Side-chain swaps in a minibinder against a bacterial DUF2271 protein

The target is a bacterial DUF2271 domain-containing protein. Its modelled binding site lies mainly on beta strands, bordered by loops and a helical segment, and mixes nonpolar with charged side chains.

Target sequence: MRPAYLLLAGAVSAPATAQTVSVTVPRLKVAEYHRPYVAGWLEPVSGGPARTVFVWYDVKKGGAEPGTKWLADLRSWWRKGGRSLKLPADGVSGATRAPGTYQIPLPKNLPTGEYVLNVEAARETGGRELVRVPITVPGRGGSATGSTELGSVTVR

The binder has 67 residues, arranged as an N-terminal loop and two helices.

Starting sequence: QDDFPERREGMSLDSLLHIERPYLDELAEVAAQERRRNPGAEPTISRSDLRFLIAIRRAIEEARALQ

Predicted complex (target, then binder):
């Protein structure tokens, strides 16, 4: 009877899913509401370049006021690599979101290590907010909550 | 109030300190830049930055207590 190798076969393979970011876009009661532009990016704790995970902006707007016009209002993201990102970018860019909670998988090819997830929101004629969550990849995530333009930000 | 609860099990004291120090340096640099642009301006910190500082400091103290 070989009971030990049976236990090994059952336990090790279960978690195959990449870690996922959960971002809440809050419902705001303001006089002039616009859906926020939102970017999420990772900064390695050890140093090195930031990596954009997602950016939500007005993808279809072109002409004199293209949807990219307002991306610099994501001031932290802009400085950390957003300025250099060619948009639209597959797997990264998407349209602005209505209020709700959204799931975004972390990139599958992240080096093992410790990161800070940053999520920044900016709203036309509104506020700006940046929420940070330290995480490990692979490993445990974390959570933080915004106060104004963002709700919860969680990595699982 | 419970920002970062899962992270404690996945991060060392050294890693938490390596997050805090550059962040404090960045805040100080932004404040210095604002003073140069607007002499006499009072530096400000956002509520989200304050919450992050409090949470990271709590995580550091908890990591020290586990050593």

All structures and binding effects here are computed and await testing by experiment. Each mutant is made from the best design so far and compared with it. Residues belong to the binder unless identified as the target's.

Mutant F52W, in the second helix, is predicted to lower affinity sharply. F52 rests against target R132 and P134, whereas the tryptophan version cannot be placed reliably on the target. The larger ring probably does not fit the space that phenylalanine occupies.

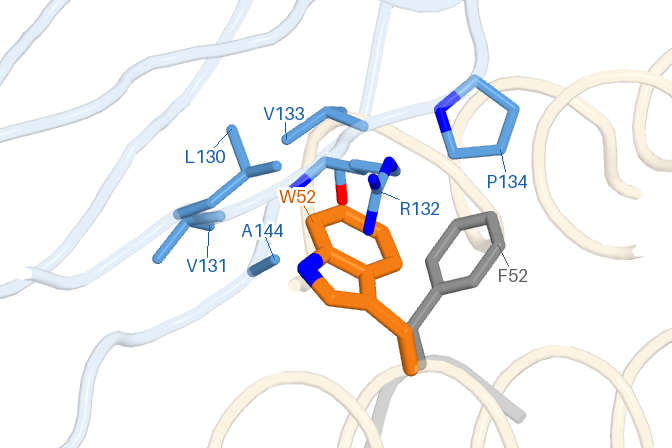
F52W overlaid on the earlier pose near target R132 and P134, with the old side chain gray, the new one orange and target residues blue. These views use one predicted model apiece and draw its polar contacts as dashes; the text goes by what most predictions agree on, which may be fewer bonds.

Swapping in Q33E, in the first helix, is expected to give a stronger binder. Neither side chain holds a steady target contact in this comparison, and R7 loses its contact with target P134, so the contacts do not explain the gain. Added negative charge may suit the arginine-rich site. Q33E is carried forward.

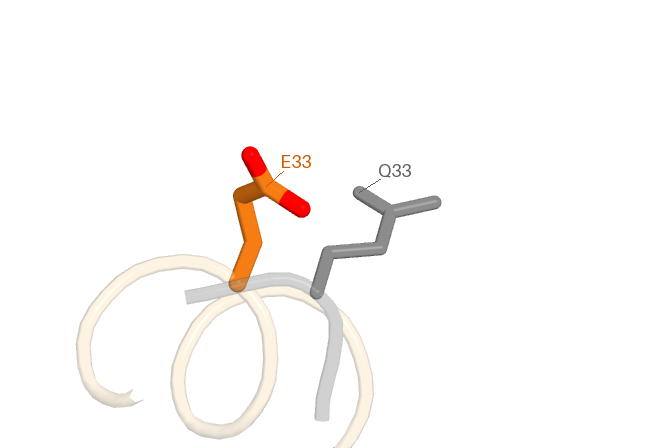
Q33E, with no target residue near enough to draw.

The predicted affinity of the loop mutant M11L comes out far behind that of the best design so far. M11 lies against target E114, P134 and I135, and with leucine no dependable binding pose emerges. A flexible, unbranched side chain may follow this surface better than a branched one.

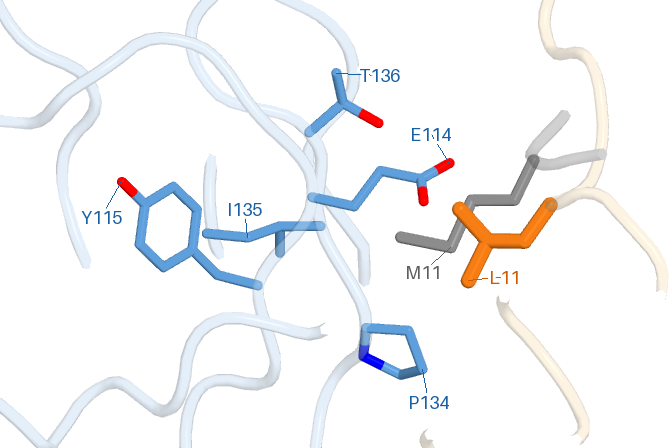
M11L beside target E114, P134 and I135.

Mutant Y23F, in the first helix, is computed to raise affinity greatly. Both rings lie against target R132. Elsewhere, E26 gains contact with target S76, while F4 loses its backbone hydrogen bond to target S143 and M11 parts from target I135. Removing the hydroxyl may avoid the cost of burying a polar group or let the helix settle better. Y23F is kept.

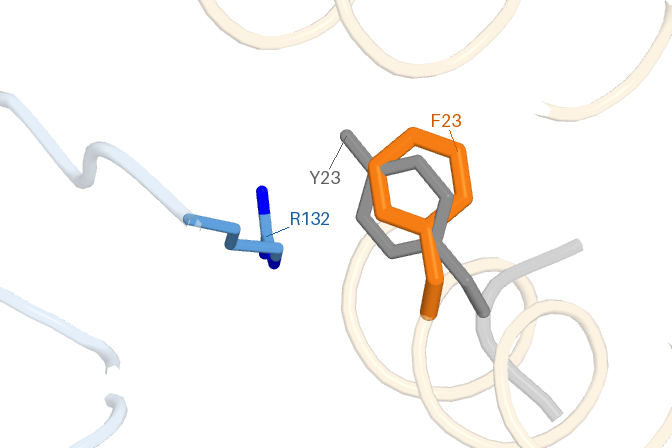
Y23F beside target R132.

Introducing R47N in the second helix is predicted to leave a much weaker binder. R47 contacts target S147, but the shorter asparagine finds no lasting partner. The binder shifts, losing the contacts of E26 with target S76 and E29 with target R79, along with a salt bridge that E33 by now makes to target R75. The arginine may therefore help position both helices.

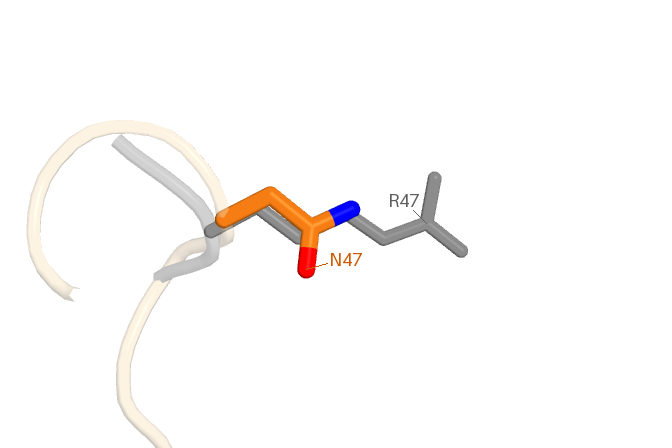
R47N, with the old binder overlaid on the new pose and no target residue near enough to draw.

For E26R, in the first helix, modelled affinity falls behind. E26 touches and hydrogen-bonds to target S76 and forms a salt bridge with target R79. The mutant adopts a different pose, with R26 near the like charge of target R140. Reversing the charge probably turns attraction to the target's basic helix into repulsion.

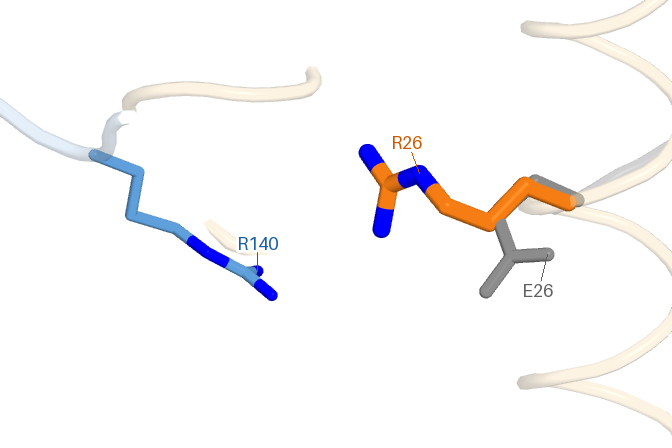
E26R near target R140, with the old binder overlaid on the new pose.

Mutant L66A is predicted to preserve affinity. This position at the end of the second helix makes no persistent target contact with either side chain, which plausibly explains its tolerance. The swap is not adopted.

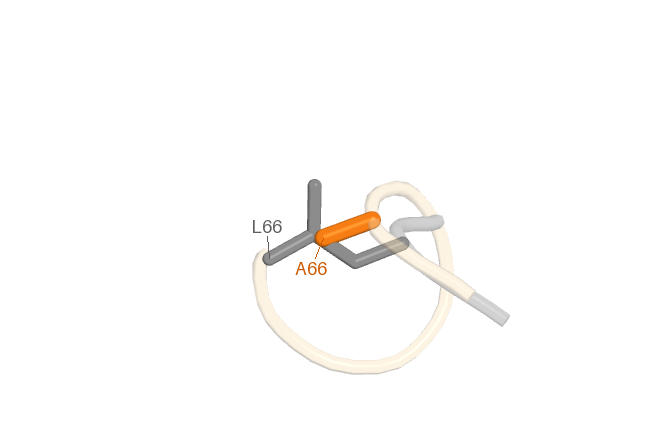
L66A, with no target residue within drawing range.

Swapping in R7G+R8F, in the loop, is expected to strengthen binding. R7 had contacted target R140, while G7 only brushes target P134, I135, G141 and G142. R8 had no regular partner, while F8 sits against target P134. P5 gains contact with target A144 and E6 a backbone hydrogen bond to target S143, although R51 loses its hydrogen bond to the target T145 backbone and F52 leaves target P134. Aromatic rings pack well on proline, and glycine may help the loop bend into place, but neither swap is tested alone. Both are carried forward.

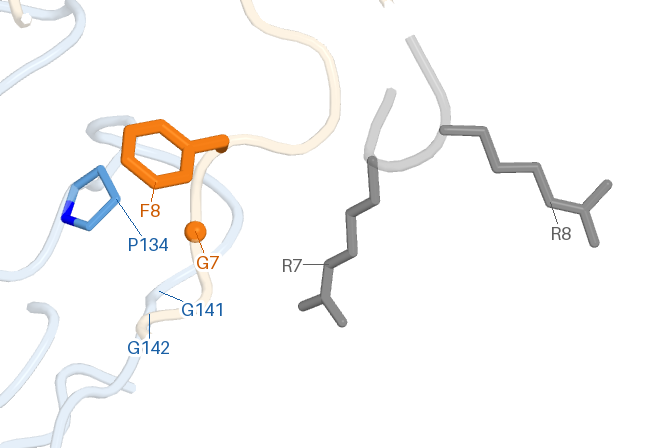
R7G+R8F near target P134, G141 and G142, with the old binder overlaid on the new pose.

The computed affinity of I19K, in the first helix, trails the best design so far by a wide margin. I19 covers target V45 and V116, and the lysine mutant has no well-defined pose. Burying a charge against two valines is likely to be costly.

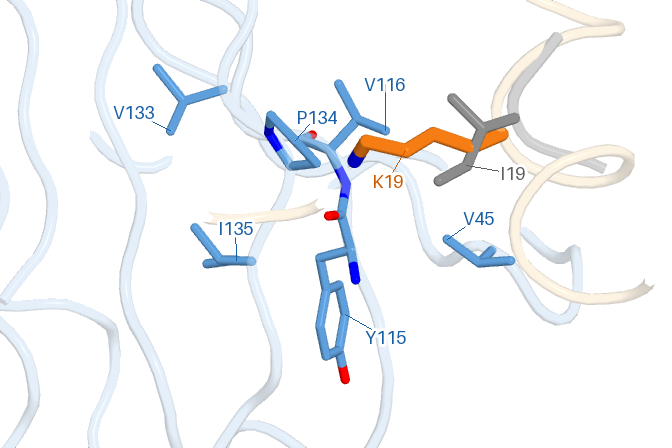
I19K overlaid on the earlier pose near target V45, V116 and P134.

The loop mutant G7K is predicted to reduce affinity severely. In place of glycine's light contacts around target P134 and G141, lysine hydrogen-bonds to the backbone of target L85 in a different pose. Earlier designs accommodated arginine here, so size and charge alone are unlikely explanations. The loop may need glycine once F8 is its neighbor.

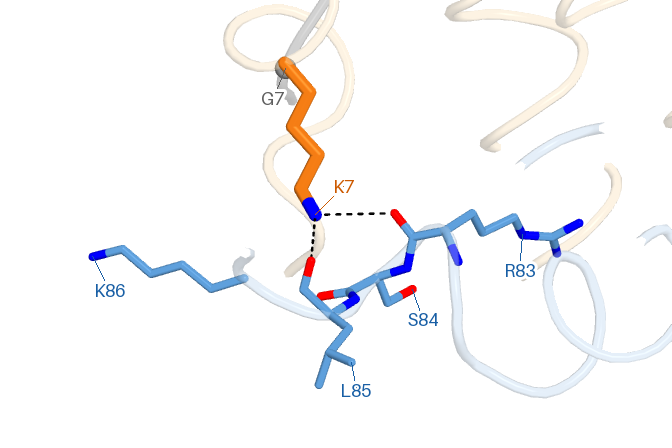
G7K near target R83, S84, L85 and K86, with the old binder overlaid on the new pose.

Introducing E26T is expected to leave a weaker binder. Threonine gives up glutamate's hydrogen bond to target S76 and salt bridge to target R79, and only grazes target R132. E29 gains a salt bridge to target R79, apparently without making up the loss. Together with E26R, this suggests that position 26 benefits from an acidic side chain with enough reach.

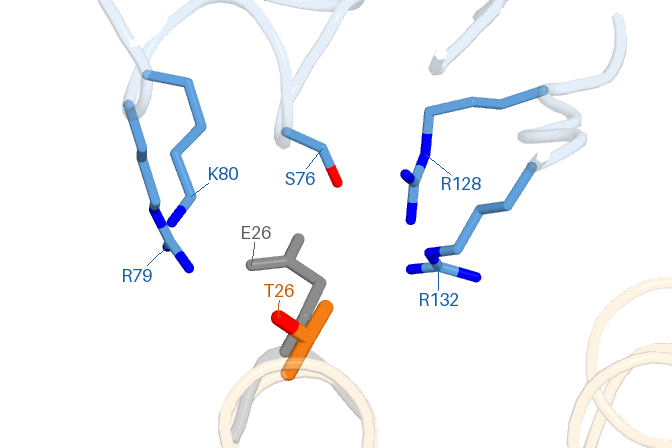
E26T among target S76, R79 and R132.

For S15G+S48L, with one swap in each helix, predicted affinity comes out behind. S15 and S48 hydrogen-bond to target E114 and E129, respectively. Both bonds disappear, leaving G15 in faint contact with target V45 and E114, and L48 against target E129 and V131. E26, E29 and E33 lose contacts with the target helix, while E26 pairs with target R132, D3 meets target T145 and M11 regains target I135. The lost polar interactions may outweigh the new contacts, but each swap's share is unknown.

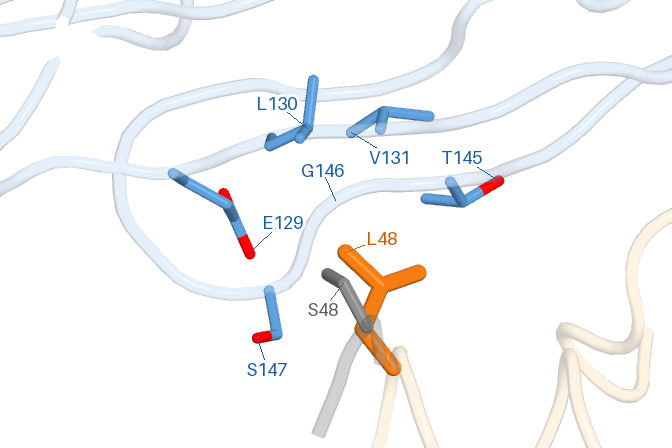
S48L near target E129, V131 and S147.

Mutant E29N, in the first helix, is computed to leave affinity about the same. Asparagine lies against target R79 as glutamate does, suggesting that this contact does not depend on a negative charge. E29 stays.

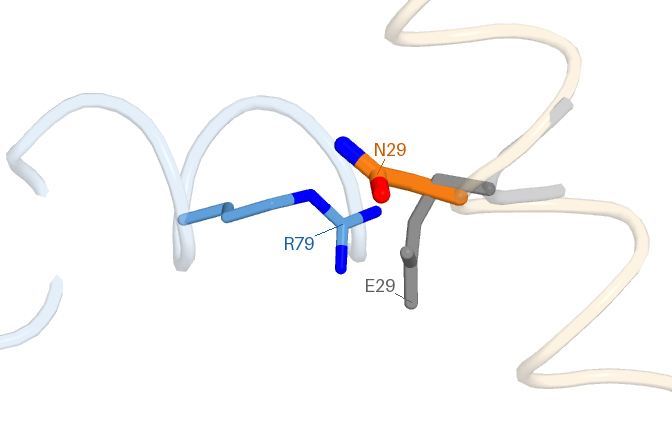
E29N beside target R79.

Swapping in E6N, in the loop, is predicted to give an equally good binder. The backbone hydrogen bond to target S143 persists, and asparagine adds bonds to that residue's backbone and side chain. These may simply replace bonds to water, with little net benefit. The swap is not kept.

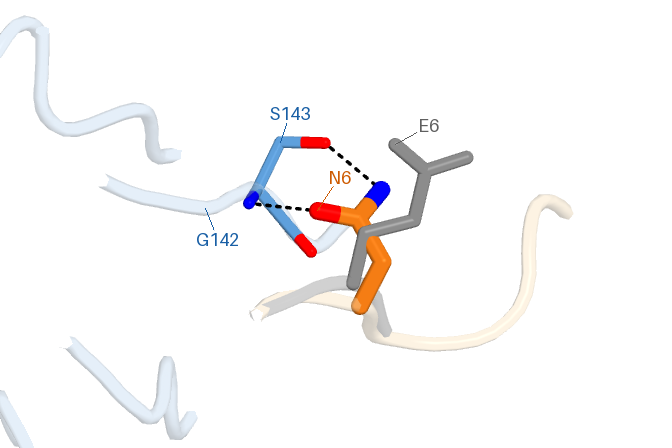
E6N beside target G142 and S143.

The modelled affinity of S15F+H18V, both in the first helix, comes out far behind. F15 trades serine's hydrogen bond to target E114 for packing against target V45 and E114. V18 sits against target V45, which histidine only skimmed, and E26 loses its packing with target S76. Covering a carboxylate with a nonpolar ring may be unfavorable, although H18V could also contribute.

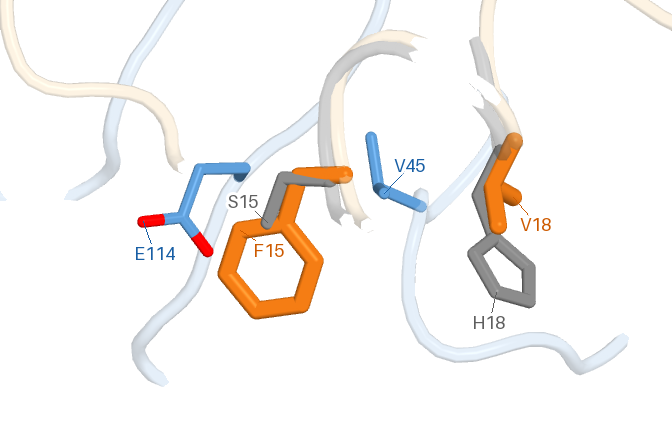
S15F+H18V beside target V45 and E114.

Mutant F23W+E26K is predicted to lower affinity greatly. W23 still contacts target R132 and K26 still hydrogen-bonds to target S76, but the salt bridge from position 26 to target R79 is gone. E29 also parts from target R79, and D49 loses its salt bridge to target R132. Charge reversal is a plausible cause, given the other swaps at position 26, and the larger ring may add to the loss.

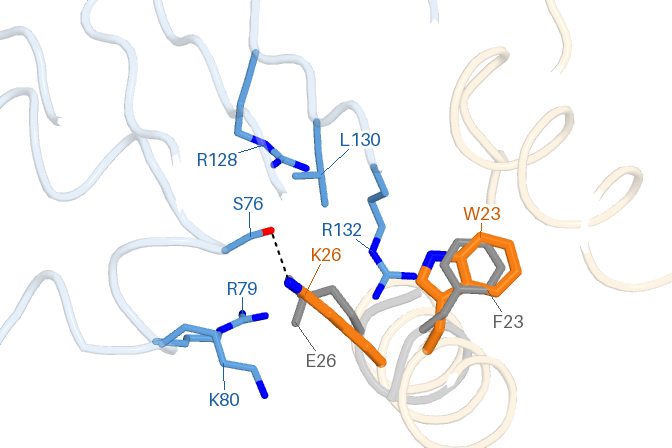
F23W+E26K among target S76, R79, K80 and R132.

Introducing E6R is expected to leave binding about as strong as before. Arginine retains the backbone hydrogen bond to target S143. A main-chain interaction would explain why acidic, neutral and basic residues all perform alike here. E6 stays.

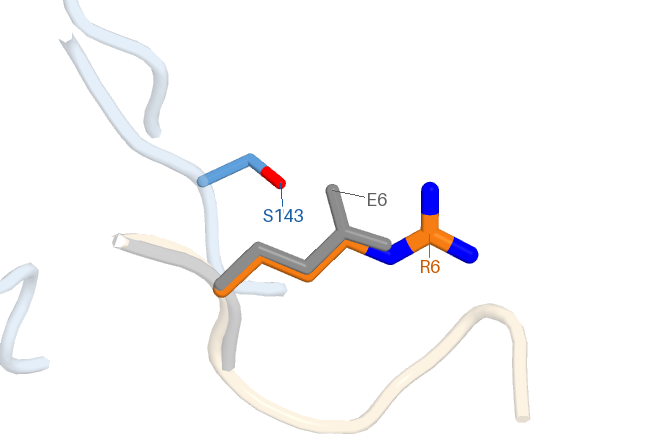
E6R beside target S143.

The best design overall carries R7G+R8F+Y23F+Q33E and is predicted to bind far more strongly than the starting design, with a confidently modelled interface.

Final sequence: QDDFPEGFEGMSLDSLLHIERPFLDELAEVAAEERRRNPGAEPTISRSDLRFLIAIRRAIEEARALQ

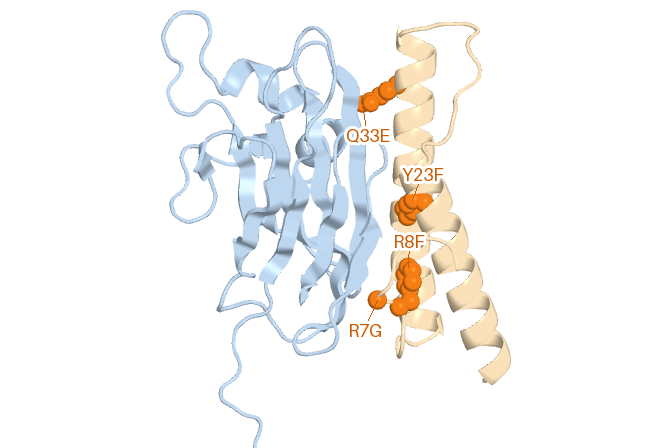
The final complex, with the target pale blue, the binder pale orange and side chains that differ from the start shown as orange spheres.

The predictions favor a binder with closely fitted nonpolar side chains: M11 at target E114 and P134, I19 at target V45 and V116, and phenylalanines at positions 23 and 52 against target R132. In the loop they favor G7 and F8 as a pair, with the ring on target P134. Acidic residues complement the target's arginines, with the clearest support for E26 at target S76 and R79 and for E33, which bridges to target R75 and R79 in the final model. E9 and D49 pair with target R140 and R132, respectively, but are never varied.

The predictions also favor keeping R47 at target S147 and, less certainly because they change only in double mutants, the hydrogen-bonding serines at positions 15 and 48. Positions 6, 29 and 66 tolerate the swaps tried. The changes to avoid are tryptophan at 52, leucine at 11, lysine at 19, lysine at 7 beside F8, asparagine at 47 and loss of the acid at 26.